# Tuning a nanobody against pyruvate synthase subunit PorB

The target is PorB, a subunit of bacterial pyruvate synthase; the sequence used may cover just one domain.

Target sequence: MIAAHDVPYVAQTTFVQNFKDLHIKSEKAIYTPGAAFLNIMAPCPRGWRYATPDIMEICKLGVETCYWPLFEVAEGKWILNYEPKKKLPIEEFLRPQGRFKHMFKKENEYLIEEFQKEVDRRWEELLFKCSR

The site combines a helix face with a neighbouring strand and nearby loops. The binder is a nanobody, which meets it with its three variable loops (CDR1 to CDR3) and part of its framework.

Starting nanobody: QVQLQESGGGLVQAGGSLRLSCAASGSSFDFFLMGWYRQAPGKEREFVATIYSFGITFYADSVKGRFTISRDNAKNTVYLQMNSLKPEDTAVYYCAVLAIRPGGFGFLRVYWGQGTQVTVSS

Predicted structure:
């Protein structure tokens, strides 16, 4: 995650799943003097190896697993824009994408567990930053 | 560096139409978002319309149904077709873009045009 130091406005959003969130953050970036950073999950069907009609679902799973949380940092303040009511397990985000196919082999099952631990660690860190 | 050149402003009677154009230039930039903003004397600059490189558009409530934003990605040019103009649309209209360099993933720079005057006489 790119740190918010020295960038006046930082936000994380999705490409197609939530156009309202994208629009609001883009408008904030437009009105921010200086630089802004928008971290946008923009799925690439070829590189991510999923069917193009699934783009909306992939973005949704990224948000609902907390792999790609929706948040912003403005004037040093961290704001969580969406908290899932039920945090989905990371394998739901991984399974539809061919680039992660190797992780579902029996000998690689531990990689999914390690991925889940890292997602959970980053999510808790974000919740802590947003609570201050 | 990105340079923006607006054109198409002018004086028009109420009920008339104008089409604004804004050509964006700058080597090795992708223009993620292009849009139009306006500022009337004594007022803050306000959102009019934006269009993303993938075609999604947004409009201020005050212009919906009267204004249409479009873009030509090959020419990096954004247009604002303004129909049924009202004296309240009188303002300097600014083009703005959020630009990203290839390989600069997520780092956006805002660039503004110099503005073009639109005057709608009653």
């Amino acid at each position: 995650m790119i740190a918010a130091h020295d960038v006046p406005y930082v936000a994380q959003t999705t490409f197609v799943q939530n156009f309202k969130d994208l629009h609001i953050k883009s408008e904030k970036a437009i009105y921010t003097p200086g630089a802004a950073f928008l971290n946008i999950m923009a799925p690439c069907p070829r590189g991510w190896r999923y069917a193009t009609p699934d783009i909306m679902e992939i973005c949704k799973l990224g948000v609902e697993t907390c792999y790609w949380p929706l948040f912003e940092v403005a004037e040093g303040k961290w704001i969580l824009n969406y908290e899932p009511k039920k945090k989905l397990p990371i394998e739901e985000f991984l399974r539809p994408q061919g680039r992660f196919k190797h992780m579902f082999k029996k000998e690689n099952e531990y990689l999914i567990e390690e991925f889940q631990k890292e997602v959970d660690r980053r999510w808790e860190e974000l919740l802590f930053k947003c609570s201050r | 560096q990105v340079q923006l050149q607006e054109s198409g402003g002018g004086l028009v009677q109420a009920g008339g139409s104008l089409r604004l154009s804004c050509a964006a230039s700058g080597s090795s930039f992708d223009f993620f978002l292009m849009g139009w903003y306006r500022q009337a004397p004594g007022k803050e600059r306000e959102f009019v319309a934006t269009i993303y490189s993938f075609g999604i558009t947004f409009y201020a409530d005050s212009v919906k149904g009267r204004f249409t934003i479009s873009r030509d990605n090959a020419k990096n040019t954004v247009y604002l077709q303004m129909n049924s103009l009202k004296p309240e649309d009188t303002a300097v209209y600014y083009c703005a873009v959020l630009a990203i360099r290839p390989g600069g993933f997520g780092f956006l720079r805002v660039y503004w045009g110099q503005g073009t005057q639109v005057t709608v006489s009653s």

All structures and binding changes here are computational predictions, not experimental observations. Residues are numbered sequentially along each chain, not by an antibody scheme. Each round starts from the best design so far and is compared with it.

## Round 1: Phe105→Ile + Val110→Leu

What do two aliphatic substitutions in CDR3 do?

Prediction: The pair underperforms the starting design in silico. Originally, Phe105 grazes target Phe37 and Val110 rests against target Ile30. The variant has no reliable pose, and neither substitution can be blamed alone.

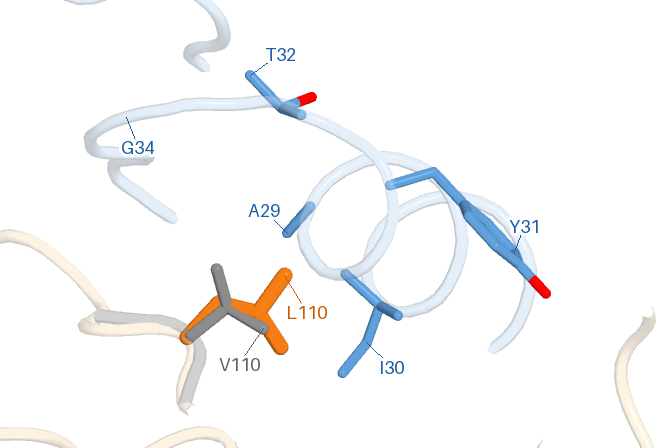
Val110→Leu overlaid on the earlier pose near target Ile30 and Thr32, with the old side chain gray, the new one orange and target residues blue. Throughout, dashed lines are the polar contacts of just the one model drawn; only those that persist from model to model count as bonds in the text.

## Round 2: Phe107→Ser

How does a small polar residue fare at this CDR3 position?

Prediction: Serine is expected to reduce affinity. Phe107 lies against Phe37 on the target strand. The variant cannot be placed confidently, but serine probably offers too little nonpolar surface there.

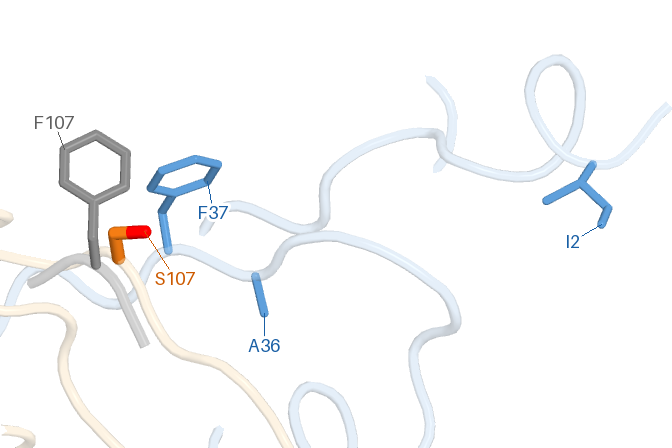
Phe107→Ser beside target Ile2, Ala36 and Phe37.

## Round 3: Tyr52→Arg

What happens when CDR2 trades a ring for a positive charge?

Prediction: Arginine underperforms by a wide margin in silico. Tyr52 contacts target Leu22 and Ser26, hydrogen-bonding to the latter. No dependable pose emerges for arginine; a flexible, charged chain may cover this helix face poorly.

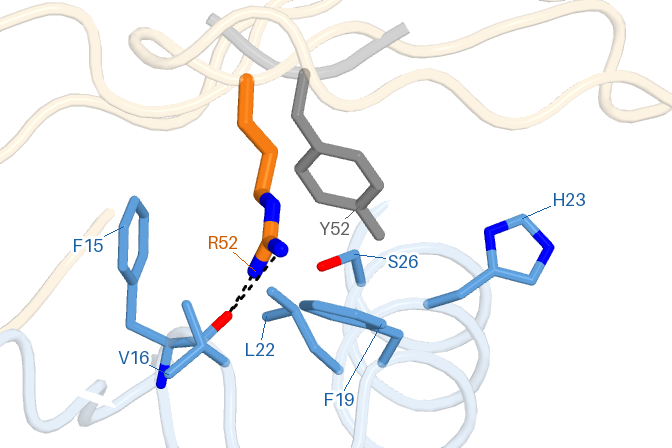
Tyr52→Arg with target Phe19, Leu22, His23 and Ser26.

## Round 4: Phe58→Asp

And a negative charge further along CDR2?

Prediction: Aspartate is expected to reduce affinity sharply. Phe58 sits against target Phe19 and His23. The new arrangement is uncertain, but a short carboxylate is unlikely to replace packing between rings.

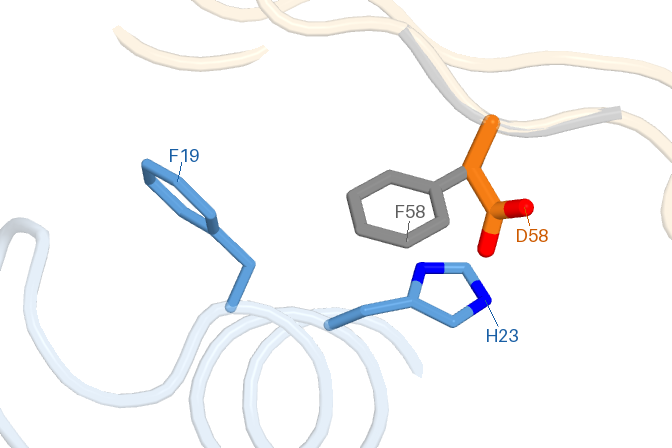
Phe58→Asp overlaid on the earlier pose, with target Phe19 and His23.

## Round 5: Phe32→Asp

How does the same exchange play out in CDR1?

Prediction: In silico, it underperforms severely. Phe32 touches target Leu22 and Ile40, both hydrophobic. Burying a charge beside them is probably costly, though there is no trustworthy pose to inspect.

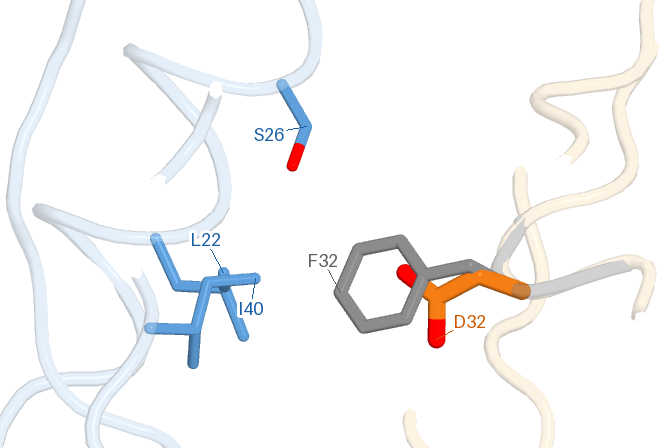
Phe32→Asp overlaid on the earlier pose, with target Leu22, Ser26 and Ile40.

## Round 6: Leu98→Phe

What does a larger hydrophobic residue do near the start of CDR3?

Prediction: A large reduction in affinity is expected. Leu98 nestles against Ser26, Ala29 and Ile30 of the target helix. The variant's placement is unresolved, and the rigid ring may simply not fit.

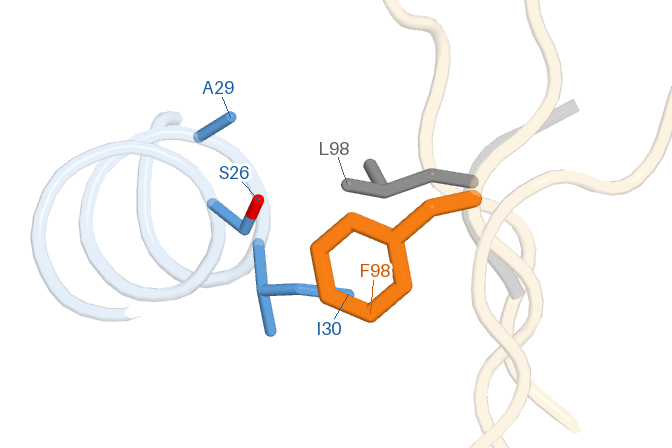
Leu98→Phe overlaid on the earlier pose, with target Ser26, Ala29 and Ile30.

## Round 7: Phe32→Trp

What if this CDR1 residue stays aromatic but grows?

Prediction: Tryptophan greatly underperforms in silico. Phenylalanine packs with target Leu22 and Ile40, whereas this variant yields no convincing pose. Taken with aspartate, the result suggests that both size and hydrophobicity matter here.

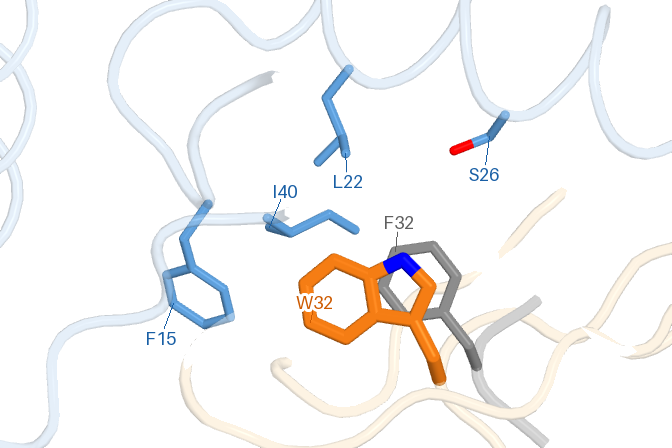
Phe32→Trp among target Phe15, Leu22, Ser26 and Ile40.

## Round 8: Ile56→Leu

Does moving a side-chain branch in CDR2 matter?

Prediction: Leucine outperforms the starting design in silico and is carried forward. Both residues lean on target Phe19, so the contacts do not explain the gain. Leucine's shape may suit the ring better.

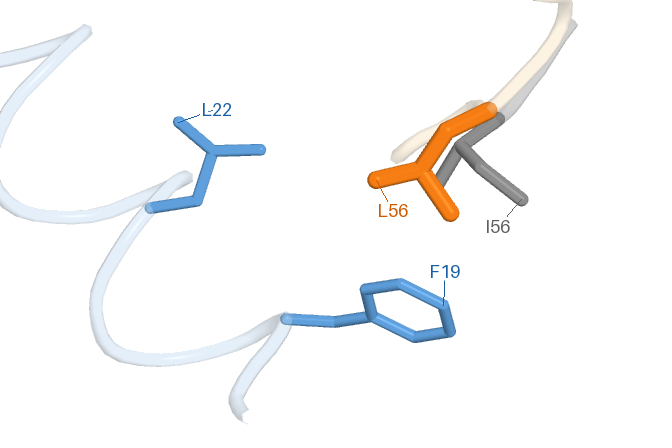
Ile56→Leu next to target Phe19 and Leu22.

## Round 9: Val110→Ser

What follows from putting a hydroxyl near the end of CDR3?

Prediction: Serine is expected to enhance affinity, and it joins Leu56 in the best design so far. It keeps valine's contact with target Ile30 and adds hydrogen bonds to the backbone of target Ile30 and Thr32. Nearby, binder Trp112 gains a hydrogen bond to the Ile30 backbone, and binder Arg109 meets target Gly34. Helix ends often leave backbone groups unpaired, which may be why a small hydrogen-bonding residue suits this spot.

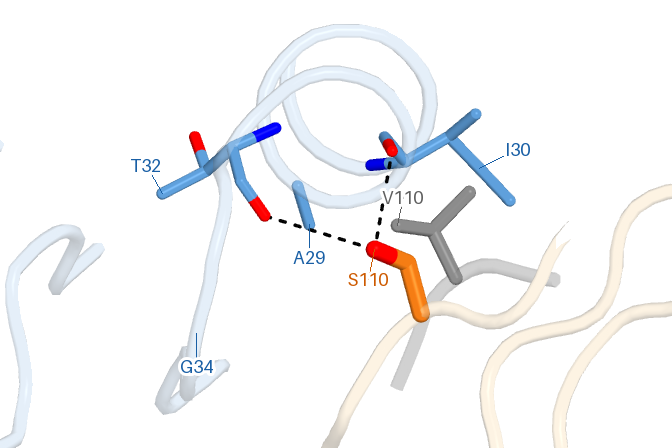
Val110→Ser with target Ala29, Ile30, Thr32 and Gly34.

## Round 10: Tyr52→Gln + Leu108→Tyr

What if CDR2 gives up a ring while CDR3 acquires one?

Prediction: The combination underperforms in silico. Gln52 only brushes target Leu22 and Ser26, losing tyrosine's packing and hydrogen bond. Tyr108 keeps leucine's backbone hydrogen bond with target Ala36 and its contact with target Leu38.

Elsewhere, binder Phe54 leaves target Trp48 and binder Trp112 loses its bond to target Ile30, while binder Arg109 reaches target Ala35. Thinner packing at position 52 is a plausible cause, but neither substitution is tested alone.

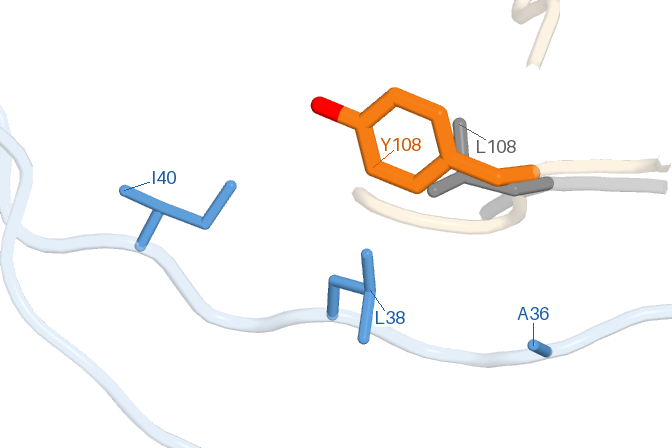
Leu108→Tyr beside target Ala36, Leu38 and Ile40.

## Round 11: Leu98→Gly

What happens when this CDR3 side chain is removed?

Prediction: Glycine is expected to reduce affinity greatly. Leucine contacts target Ala29 and Ile30, while glycine scarcely reaches Ile30. Binder Leu108 shifts from target Leu38 to Ala29, binder Arg109 shifts from target Gly34 to Ala35, and binder Phe54 loses target Trp48. The interface seems to rearrange around a gap.

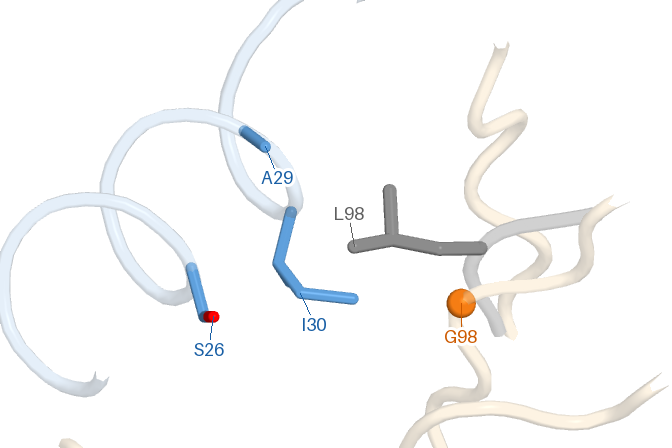
Leu98→Gly facing target Ser26, Ala29 and Ile30.

## Round 12: Ala96→Glu

How does an acidic residue fare at the base of CDR3?

Prediction: Glutamate underperforms heavily in silico. Ala96 sits against target Ile30, where a longer, charged chain probably lacks both room and water. With no reliable pose, that remains an inference.

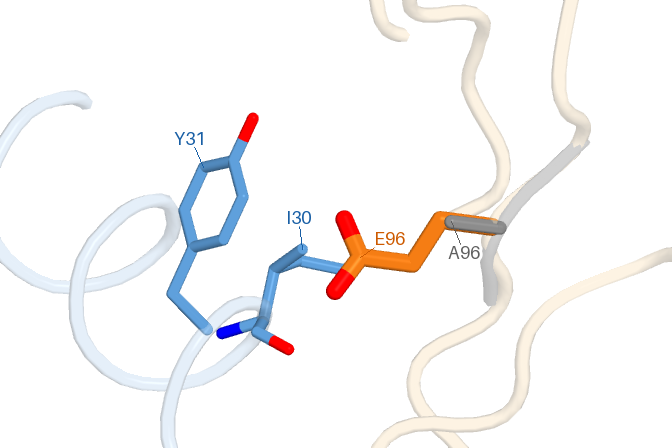
Ala96→Glu overlaid on the earlier pose, with target Ile30 and Tyr31.

## Round 13: Leu98→Tyr

What about a hydroxyl-bearing ring at binder position 98?

Prediction: Affinity is expected to fall steeply. Leucine's packing with target Ala29 and Ile30 gives way to an uncertain pose. Since two rings and glycine all do badly, this space appears to favor a medium-sized aliphatic residue.

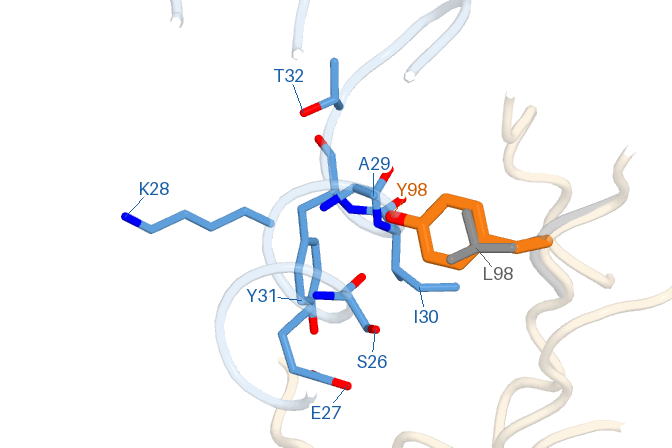
Leu98→Tyr overlaid on the earlier pose, along target Ser26 to Thr32.

## Round 14: Tyr52→Phe + Ser53→Asn

What comes of dropping the CDR2 tyrosine's hydroxyl and giving its neighbour an amide?

Prediction: This pair outperforms the best design so far in silico, and both substitutions are kept. Phe52 gives up the hydrogen bond to target Ser26 but packs with target His23 as well as Leu22 and Ser26. Binder Thr50 gains a hydrogen bond to His23, and binder Phe32 regains contact with Leu22. Position 53 has no stable target contact before or after. The ring probably matters more than its hydroxyl, although the credit cannot be divided between the substitutions.

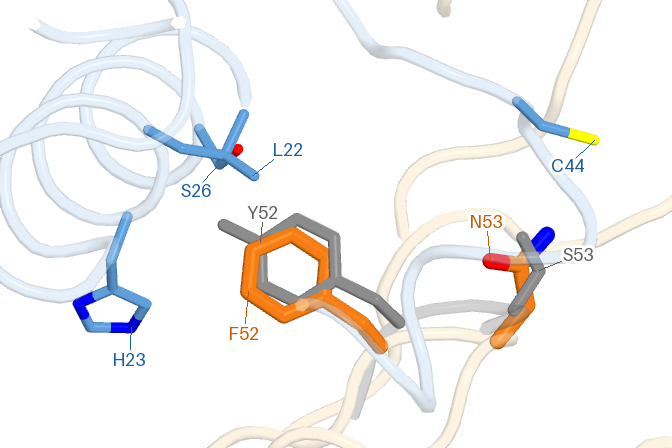
Tyr52→Phe + Ser53→Asn with target Leu22, His23, Ser26 and Cys44.

## Round 15: Ser28→Thr

Does an extra methyl group in CDR1 make a difference?

Prediction: Expected affinity is essentially unchanged, so Ser28 stays. Neither residue touches the target consistently, which fits the neutral result.

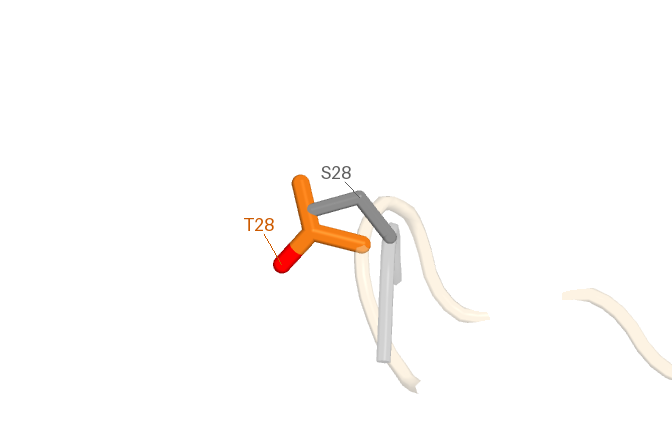
Ser28→Thr, with no target residue near enough to draw.

## Round 16: Phe107→Leu

How does an aliphatic side chain compare with this CDR3 ring?

Prediction: The two perform about equally in silico, and Phe107 is retained. Phenylalanine contacts target Ile2 and Phe37, while leucine keeps only Phe37. Given the serine result, hydrophobic contact with Phe37 seems to count for more than aromaticity.

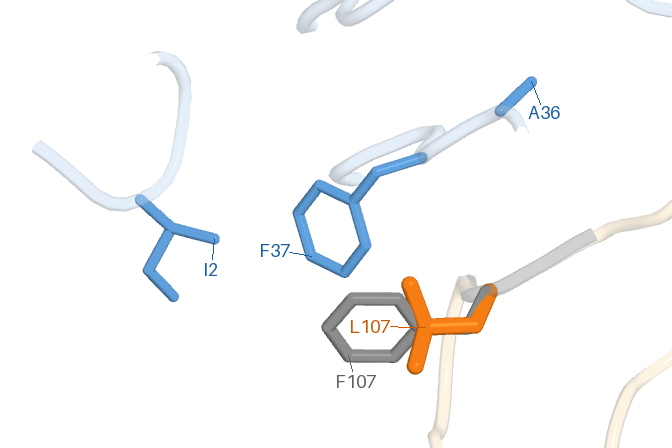
Phe107→Leu beside target Ile2, Ala36 and Phe37.

## What this target wants from a binder

The best design overall carries Tyr52→Phe + Ser53→Asn + Ile56→Leu + Val110→Ser. It far outperforms the starting nanobody in silico, and its interface is predicted with confidence.

Final nanobody: QVQLQESGGGLVQAGGSLRLSCAASGSSFDFFLMGWYRQAPGKEREFVATIFNFGLTFYADSVKGRFTISRDNAKNTVYLQMNSLKPEDTAVYYCAVLAIRPGGFGFLRSYWGQGTQVTVSS

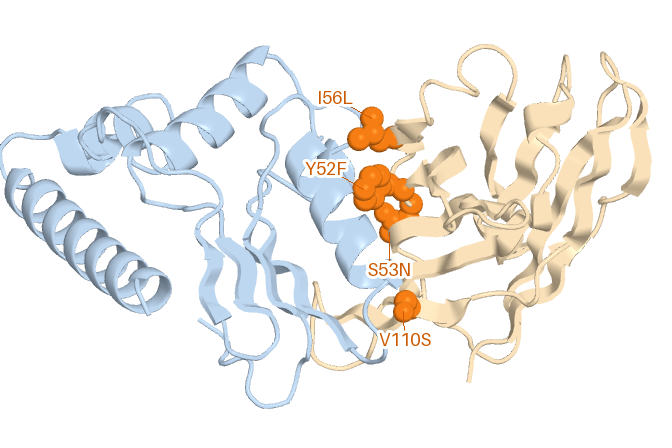
The final complex, with the target pale blue, the binder pale orange and the substituted side chains as orange spheres.

Around target Phe19, Leu22 and His23, the predictions favor a hydrophobic surface made of binder Phe32, Phe52, Phe54, Leu56 and Phe58. Near target Ile30, they favor a close fit, with alanine at binder position 96, leucine at 98 and a serine at 110 that bonds to the target backbone.

Along the target strand, binder Gly106 and Leu108 form backbone hydrogen bonds with Leu38 and Ala36, and binder position 107 accepts either phenylalanine or leucine. Framework residues Tyr37, Phe47 and Trp112 also meet the target helix, with Tyr37 hydrogen-bonding to its Glu27, though no round tests them.

The predictions argue against the charges tried at binder positions 32, 52, 58 and 96, tryptophan at 32, rings or glycine at 98, and serine at 107. Overall, they favor well-fitted nonpolar side chains across the helix face and a small polar one at its end.